# Substitutions in a minibinder against NADH dehydrogenase [ubiquinone] 1 alpha subcomplex assembly factor 3

Sequence of the rosid target, possibly one domain of the protein: MAGRQRAATALPKLIQSLRKECPKPPSPPTASATTHHQSMRPPLPAPLHLPSLRRAFSLYDQINLIDNVPDDQLRFQGYTETGFTVNRVEYEGSLLCIGNLVLSWSPKSFSQVTPHSLSIFQTVRPIPEILILGCGRHIQPIDLELRNFIRSTGMKLEAIDSRNAASTYNILNEEGRIVAAALLPYGVTS

Starting minibinder: PKTTVFEVTPSESRADKVIERLMRLFGSNNSVKAKIYQDDDGPPYIKLVVELPNGNSIEIRINIQ

Predicted complex (target, then binder):
């Protein structure tokens, strides 16, 4: 079961292949058994030994200036009945934000918000301090199964309407907390 | 066993950063497999598969614009 190290080593090469087209059908570089030597080292290719890579890490971790700011800190800037604007990008549908990444999230109604829909939180590191759950237009009751699942991850839960959820996420994220969000669009009422 | 699917659609210029952050989120504690997939007549995409301890899995589909 220790294949994770090999998959991560191949990933930069895999990206390069995709950028230039995949000349071979599903023969990914090493992944079919997707196992690579990344060992216990973080898979970060920090030792790509280039000054630009070192500069990128510094920008990610420090200052938010237009020319020198890493673009990785998320801020919700607006919402519609069907989506959100995050870092000047308009998204449709439900979103899950973790690690300052925006992922499409499959629930389209509150009844579809299940432990499975939040399973990514079983495996990510670091575990967020708090999950902001945007229930749509109004807060919805959180059943025992979902509440117990979120507690089992170690996260606190703040469930509110999606408008206030986006604002609360911004505040906590800008304070430097490790916060996640799972947001249904504001127009969702069920 | 169930699989939960997430998607991200980075621009070409951001794809490396997004993939690096995803690998950082998962890579130290989990088995992560990456493969290239292509649906009929569609562009190829990357799928990261992360196995959970309970036998379920997570897939992250990475579509590069």
């Amino acid at each position: 079961m220790a294949g994770r190290q090999r998959a991560a080593t191949a990933l930069p090469k895999l990206i390069q292949s995709l950028r230039k087209e995949c000349p071979k059908p599903p023969s990914p570089p090493t992944a079919s058994a997707t196992t690579h030597h990344q060992s216990m080292r973080p898979p970060l290719p920090a030792p790509l030994h280039l000054p630009s890579l070192r500069r990128a890490f510094s920008l990610y971790d420090q200052i938010n200036l237009i020319d020198n700011v890493p673009d990785d800190q998320l801020r919700f800037q607006g919402y519609t009945e069907t989506g959100f604007t995050v870092n000047r990008v308009e998204y449709e549908g439900s979103l899950l934000c973790i690690g300052n990444l925006v992922l499409s999230w499959s629930p389209k109604s509150f009844s579809q918000v299940t432990p499975h829909s939040l399973s990514i939180f079983q495996t990510v590191r670091p575990i967020p301090e708090i999950l902001i759950l945007g229930c749509g237009r109004h807060i919805q009751p959180i059943d025992l199964e979902l509440r117990n699942f979120i507690r089992s991850t170690g996260m606190k839960l703040e469930a509110i309407d999606s408008r206030n959820a986006a604002s609360t996420y911004n505040i906590l994220n800008e304070e430097g907390r490790i916060v996640a969000a799972a947001l249904l669009p504001y127009g969702v009422t069920s | 066993p169930k699989t939960t699917v997430f998607e991200v659609t980075p621009s070409e210029s951001r794809a490396d950063k997004v993939i690096e952050r995803l690998m950082r989120l998962f890579g130290s504690n989990n088995s992560v497999k990456a493969k290239i997939y292509q649906d009929d007549d569609g562009p190829p995409y990357i799928k990261l598969v992360v196995e959970l301890p309970n036998g379920n899995s997570i897939e992250i589909r990475i579509n590069i614009q």

All structures and binding effects described here were computed, not measured.

## Candidate 1: Arg14→Asp + Pro44→Arg

The starting design served as the first reference. Its helix residue Arg14 only grazed target Asp71, and its loop residue Pro44 had no stable contact. The substitutions were predicted to be tolerated, with no real gain, so the reference stayed. Neither new side chain engaged the target, suggesting that these positions contributed little in this design.

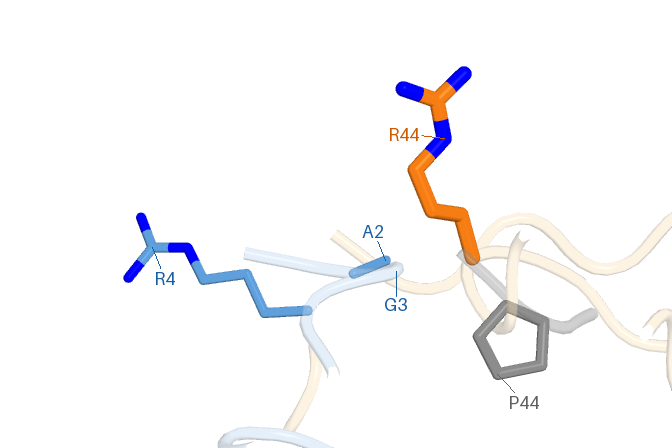
Pro44→Arg near target Ala2, Gly3 and Arg4, with the old side chain gray, the new one orange and target residues blue. Throughout, dashed lines are the polar contacts of just the one model drawn; the text goes by what most predictions agree on, which may be fewer bonds.

## Candidate 2: Glu7→Ser + Pro44→Ala + Ile46→Met + Ile58→Phe

Among the binder's strand residues, Glu7 hydrogen-bonded backbone to backbone with target Ser104, Ile46 touched target Leu18, and Ile58 lay against target Ser119 and Ile120. Pro44 was unengaged. This candidate scored far below the reference. Ser7 kept the backbone bond, Met46 lost contact, and Phe58 additionally reached target Thr123. The bulkier ring may have helped displace the binder, whose Arg21 lost its salt bridge to target Asp72.

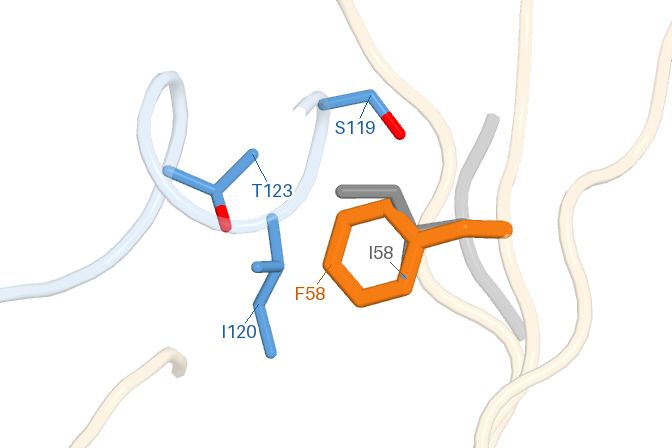
Ile58→Phe beside target Ser119, Ile120 and Thr123.

## Candidate 3: Thr4→Leu + Asp16→Glu + Asn30→Pro + Val50→Ile

Thr4, on the binder's first strand, hydrogen-bonded to target Ser119 and the backbone of target His116. Val50 rested on target Thr123, while Asp16 and Asn30 had no lasting partners. Predicted affinity increased, and this candidate became the reference. Leu4 traded the hydrogen bonds for packing against target His116 and Ser117, Ile50 only brushed Thr123, and binder Phe6 gained target Leu96. Better nonpolar packing along the first strand was a plausible cause, although no substitution was tested alone.

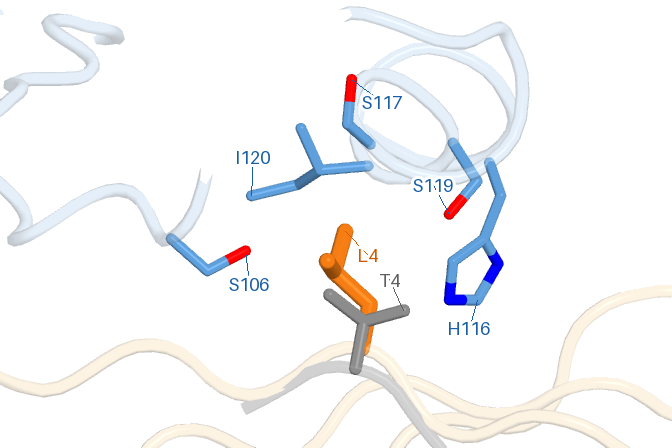
Thr4→Leu among target Ser106, His116, Ser117, Ser119 and Ile120.

## Candidate 4: Glu20→Asp + Leu22→Phe + Ile36→Gln + Asp41→Ser

Binder Leu22, in the helix, contacted target Leu101, and Ile36, on the second strand, contacted target Leu11 and Ile15. Glu20 and Asp41 held no steady contacts. The set was predicted to be severely damaging. Phe22 lost its partner, Gln36 merely skimmed target Leu14 and Leu18, and binder Glu7 lost its backbone bond to target Ser104. An oversized ring and a polar amide probably suited these aliphatic surfaces poorly.

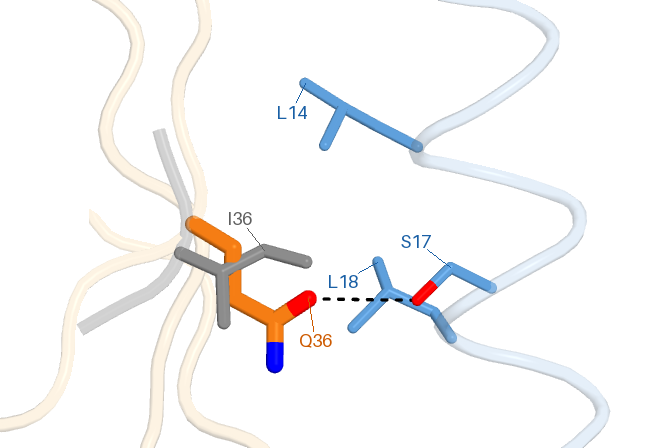
Ile36→Gln near target Leu14, Ser17 and Leu18.

## Candidate 5: Ile46→Val + Glu51→Ile

Both positions lay on the binder's third strand, where Ile46 now touched target Leu11 and Glu51 had no partner. The candidate outperformed the reference in silico and replaced it. Neither new residue made a steady contact, so the contacts did not explain the gain. Valine and isoleucine both favor β-strands, and an effect on the binder's own fold was possible.

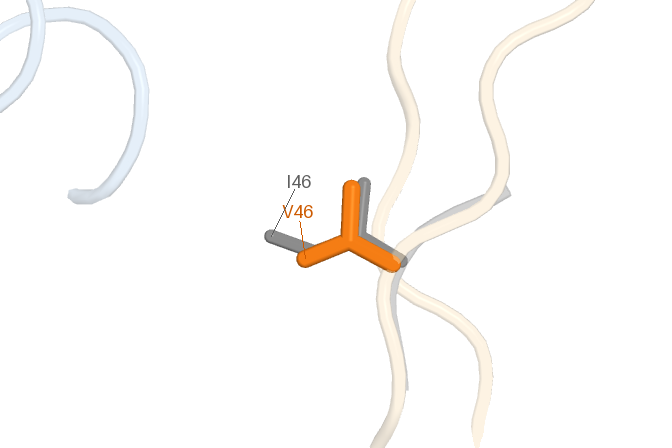
Ile46→Val, with no target residue close enough to be drawn.

## Candidate 6: Lys35→Arg + Leu52→Met

Binder Lys35 was uninvolved in the interface, while Leu52, on the third strand, leaned on target Thr123. Predicted affinity was essentially unchanged, and the reference was kept. Arg35 remained free, and Met52 touched target Gln122 as well as Thr123. Methionine apparently preserved the nonpolar packing, with no evident benefit from its longer reach.

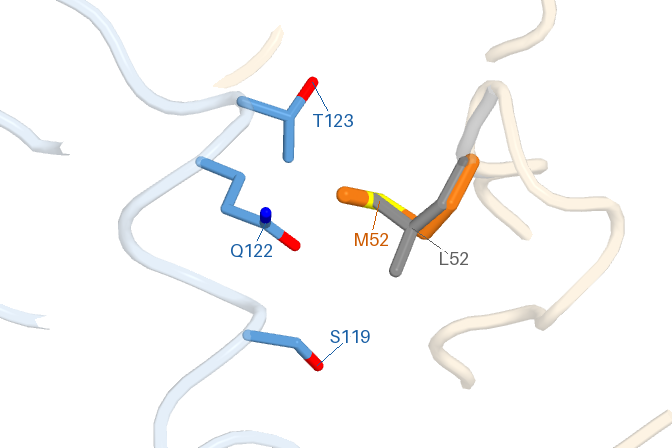
Leu52→Met beside target Ser119, Gln122 and Thr123.

## Candidate 7: Lys2→Ser + Val5→Pro + Phe6→Thr + Phe26→Met

On the binder's first strand, Lys2 lay against target His116, Val5 grazed Ser104, and Phe6 nestled among Leu96, Leu103, Trp105 and Ile120. Helix residue Phe26 covered target Ile120, Thr123 and Val124. The candidate scored far below the reference, and no reliable binding arrangement emerged. Removing both rings likely weakened the hydrophobic center of the interface, and proline, lacking a backbone NH, may have disrupted the strand.

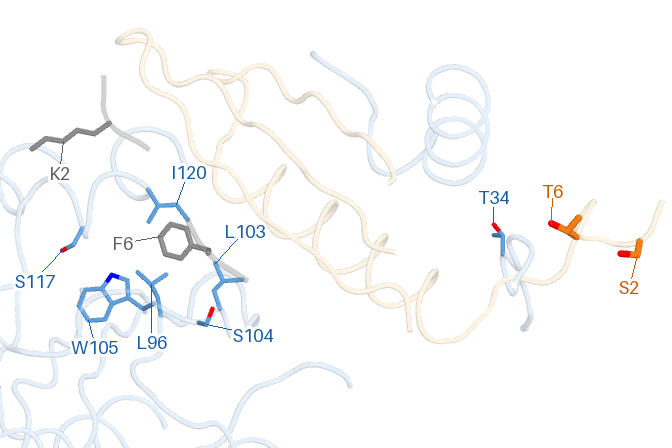
Phe6→Thr and Lys2→Ser laid onto the earlier pose, with target Leu96, Leu103, Trp105 and Ile120.

## Candidate 8: Lys17→Leu + Leu25→Tyr + Asn29→His + Lys35→Gln

Binder Lys17 formed a salt bridge with target Asp72. Leu25, in the same helix, touched target Ile98 and bonded backbone to backbone with Arg125. Loop residue Asn29 hydrogen-bonded to target Thr123, and Lys35 was free. Predicted affinity decreased sharply. Tyr25 added packing on target Val124 and Pro126, but Leu17 lost the salt bridge and His29 touched Thr123 without a hydrogen bond. The extra surface probably could not compensate for these polar losses.

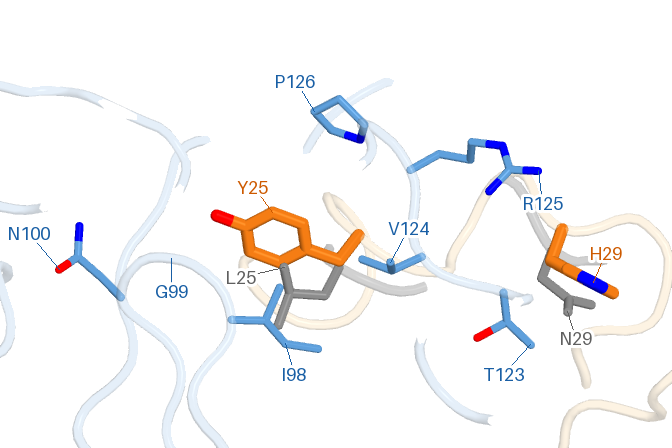
Leu25→Tyr and Asn29→His near target Ile98, Thr123, Val124, Arg125 and Pro126.

## Candidate 9: Glu12→Arg + Leu22→His + Arg24→Ile + Phe26→Leu

All four positions belonged to the binder's helix. Glu12 had no partner, Arg24 brushed target Arg125, Leu22 met target Leu101, and Phe26 covered target Ile120, Thr123 and Val124. The combination was predicted to be highly damaging, and the binder could not be placed with confidence. A polar residue at 22 and a smaller one at 26 may have undermined the helix's hydrophobic face.

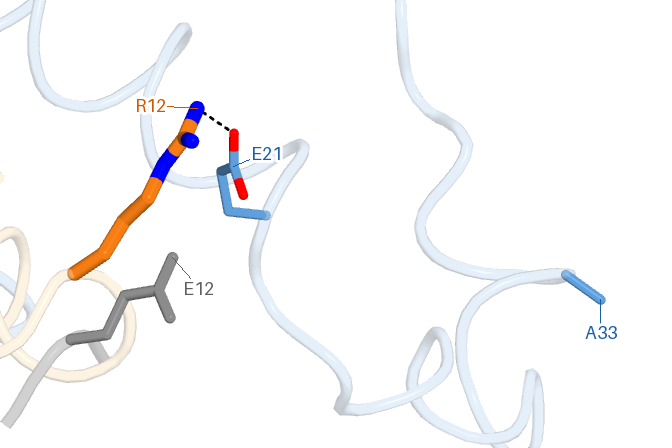
Glu12→Arg near target Glu21 and Ala33.

## Candidate 10: Glu16→Gln + Leu25→Phe + Leu52→Glu + Asn56→Asp

Binder Leu25 and Leu52 packed against target Ile98 and Thr123, respectively. Glu16 lightly touched target Leu11, and Asn56 lightly touched target His116. The candidate underperformed by a wide margin in silico. Phe25 kept its backbone bond but moved onto target Gly99 and Leu101, while the other new residues made no stable contact. The ring may have fitted poorly, and charged Glu52 seemed unable to do the packing that leucine or methionine had done.

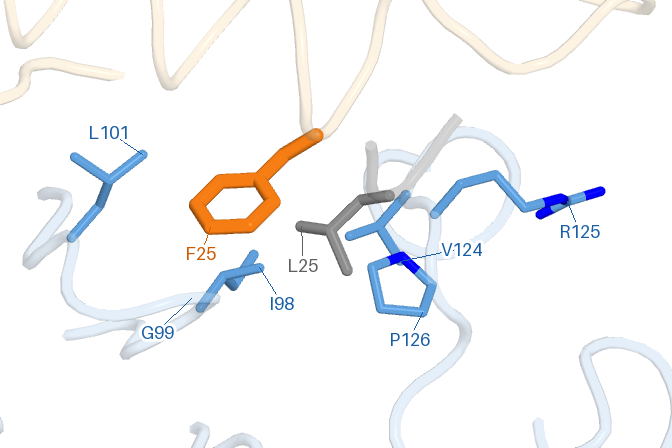
Leu25→Phe near target Ile98, Gly99, Leu101 and Arg125.

## Candidate 11: Lys17→Arg + Ile50→Gln

Binder Lys17 paired with target Asp72, and Ile50, on the third strand, just reached target Thr123. Predicted affinity decreased steeply. Arg17 preserved the salt bridge and Gln50 packed against Thr123, but binder Asn29 lost its hydrogen bond to that threonine and Leu52 lost its packing there. A polar side chain at 50 may have unsettled this region, although Arg17 could not be excluded as a cause.

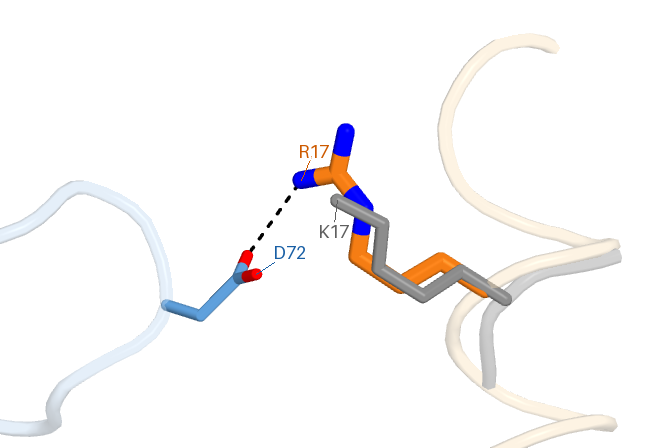
Lys17→Arg beside target Asp72.

## Candidate 12: Lys2→Leu + Glu12→Ala + Val18→Ile + Leu25→Arg

Binder Lys2, Val18 and Leu25 rested on target His116, Leu101 and Ile98, respectively, and Glu12 was unengaged. The candidate scored well below the reference, a large drop. Leu2 and Ile18 retained their partners. Arg25 kept the backbone bond to target Arg125 but exchanged Ile98 for Val124. As with tyrosine and phenylalanine, a side chain larger than leucine may have been hard to accommodate, here with a positive charge added.

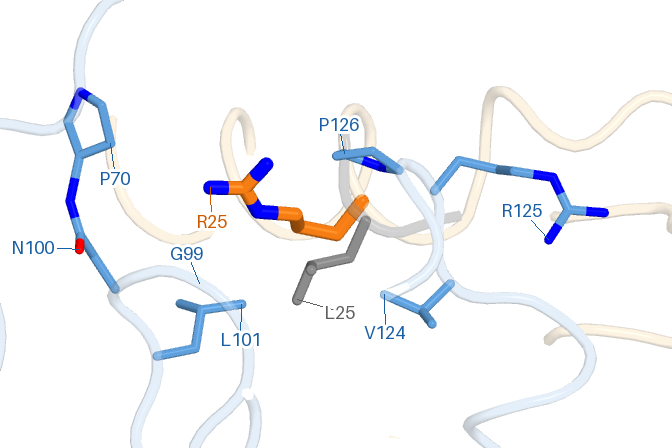
Leu25→Arg near target Gly99, Leu101, Val124, Arg125 and Pro126.

## Candidate 13: Phe6→Met + Glu16→Asp + Arg21→Gly + Asn56→Tyr

Binder Phe6 occupied the hydrophobic patch around target Trp105. Helix residue Arg21 packed against target Leu101 and formed a salt bridge with Asp72, while Glu16 and Asn56 made only glancing contacts. These substitutions were predicted to be very damaging. Met6 lost Trp105, and Gly21 gave up the salt bridge and most of the packing. Glycine also tends to destabilize helices. Tyr56 settled on target His116, apparently too little to offset the losses.

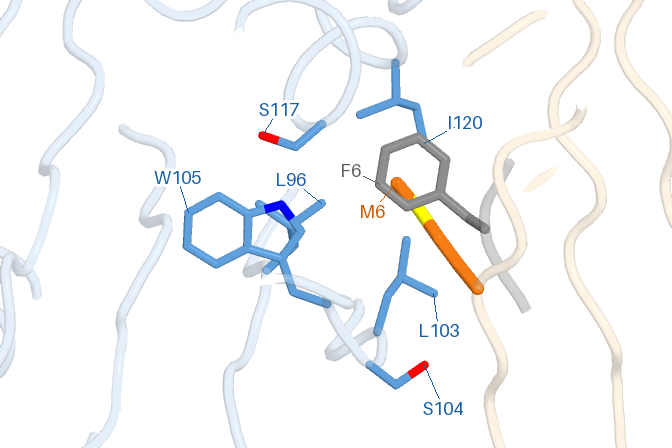
Phe6→Met among target Leu96, Leu103, Trp105 and Ile120.

## Candidate 14: Phe6→Leu + Ser28→Gly

Binder Phe6 contacted target Leu96, Leu103, Trp105 and Ile120, and loop residue Ser28 skimmed target Thr123 and Arg125. The candidate underperformed the reference in silico. Leu6 kept the same partners, but Gly28 made no contact and binder Leu4 slipped off target His116. Leucine may have filled the patch less completely than a ring, or glycine may have loosened the loop.

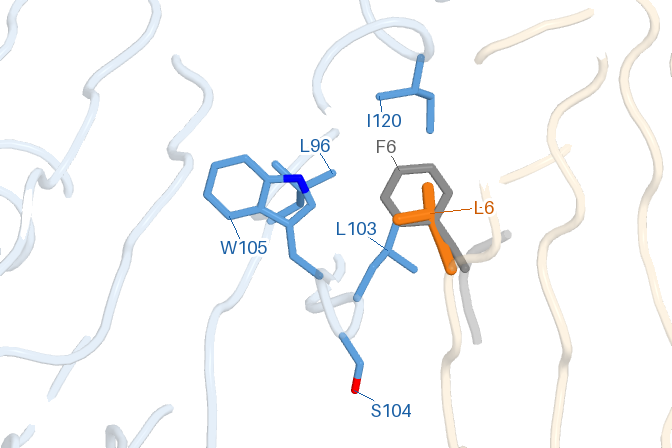
Phe6→Leu among target Leu96, Leu103, Trp105 and Ile120.

## Candidate 15: Leu4→Pro + Ile19→Val

Binder Leu4 lay against target His116 and Ser117, and helix residue Ile19 against target Leu11. Predicted affinity decreased. Pro4 retained only His116, Val19 lost its contact, and binder Lys2 came away from His116. Both replacements had less reach, which probably thinned the packing, and proline may also have distorted the first strand.

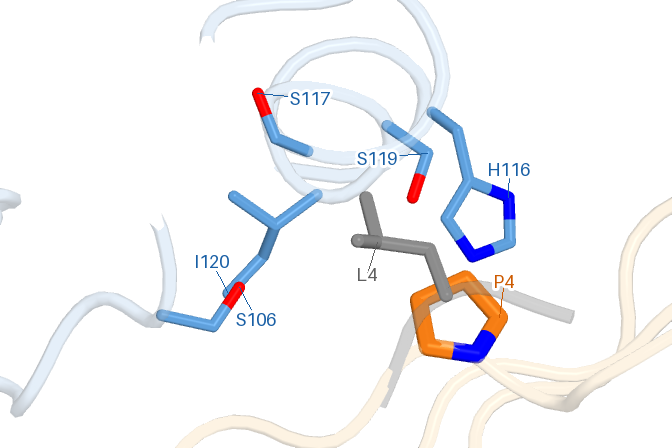
Leu4→Pro near target His116, Ser117, Ser119 and Ile120.

## Candidate 16: Phe6→Leu + Glu16→Asp + Phe26→Tyr + Ile58→Leu

Binder Phe6, Phe26 and Ile58 converged on target Ile120, while Glu16 grazed target Leu11. The candidate scored far below the reference. Leu58 held its contact, but Leu6 lost target Leu96 and Tyr26 lost Ile120. Tyr26 instead hydrogen-bonded to target Thr123, from which binder Asn29 lost its bond and Leu52 its packing. The added hydroxyl may have drawn the ring out of its hydrophobic seat.

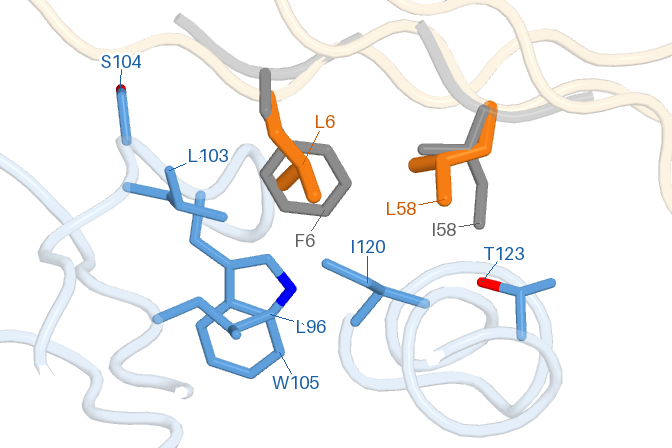
Phe6→Leu and Ile58→Leu near target Leu96, Leu103, Trp105, Ile120 and Thr123.

## Candidate 17: Glu16→Ile + Asn29→Gln

Binder Glu16 made slight contact with target Leu11, and Asn29 hydrogen-bonded to target Thr123. The pair was predicted to be strongly damaging. Ile16 packed against target Leu14, and Gln29 bonded to target Arg125 and the Thr123 backbone. Binder Lys17 gained a salt bridge to target Asp71, while Arg21 lost its bridge to Asp72. That loss may have mattered, but the contacts did not readily explain so large a drop.

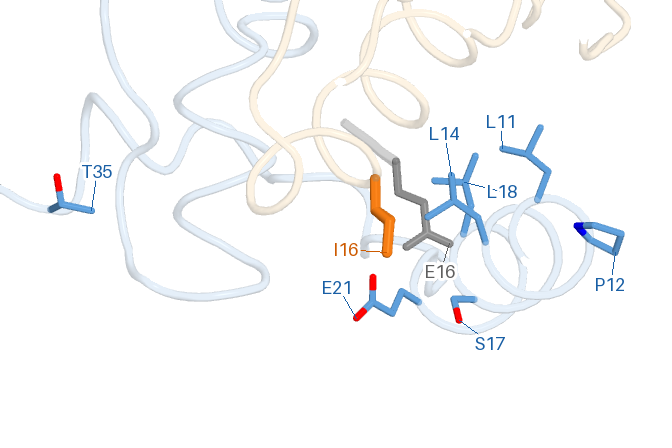
Glu16→Ile near target Leu11, Leu14, Ser17 and Leu18.

## Candidate 18: Glu12→Arg + Arg21→Glu + Leu22→Thr + Ser28→Tyr

Binder Arg21 and Leu22 both touched target Leu101, with Arg21 also bridging to Asp72. Glu12 was free, and Ser28 brushed target Thr123 and Arg125. The candidate underperformed in silico. Glu21 lost the bridge and bonded to the backbone of target Asn100, Thr22 only grazed Leu101, and Arg12 reached target Leu18. Reversed charge near Asp72 and reduced hydrophobic cover over Leu101 were plausible causes.

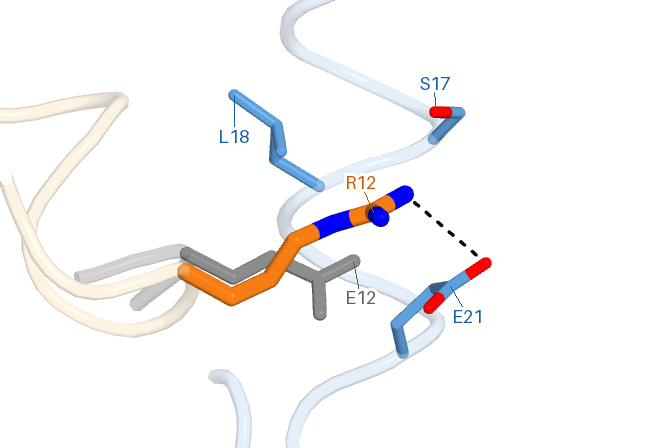
Glu12→Arg near target Ser17, Leu18 and Glu21.

## The final design

Candidate 5 was the best overall, scoring above the starting design with a confidently predicted interface. It carried Thr4→Leu + Asp16→Glu + Asn30→Pro + Ile46→Val + Val50→Ile + Glu51→Ile.

Final sequence: PKTLVFEVTPSESRAEKVIERLMRLFGSNPSVKAKIYQDDDGPPYVKLVIILPNGNSIEIRINIQ

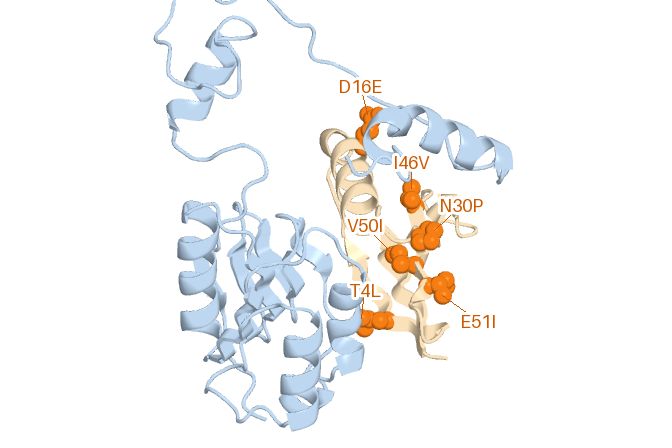
The final complex, with the target pale blue, the binder pale orange and side chains differing from the start as orange spheres.

## What this target wants from a binder

Because substitutions always came in groups, preferences at single positions remained inferences. The predictions favored a hydrophobic center, with binder Phe6 against target Leu96, Leu103, Trp105 and Ile120, and binder Phe26 against target Ile120, Thr123 and Val124. Every candidate that replaced either ring scored lower.

Around that center, they favored aliphatic side chains. Binder Val8 met target Leu103, Val18 and Leu22 met target Leu101, Leu25 met target Ile98, and Ile58 met target Ile120. Leucine suited binder position 4, beside target His116 and Ser117, and either leucine or methionine suited position 52, beside target Thr123.

The favored polar contacts were salt bridges from the binder's basic helix residues, especially Lys17 and Arg21, to target Asp72, and a hydrogen bond from binder Asn29 to target Thr123. Backbone bonds joined binder Glu7 to target Ser104 and binder Leu25 to target Arg125.

The predictions argued against proline in the binder's first strand, larger residues at 22 or 25, polar residues at 22, 36, 50 or 52, and loss of the positive charge at 21. New contacts elsewhere did not make up for disturbing this arrangement in the models.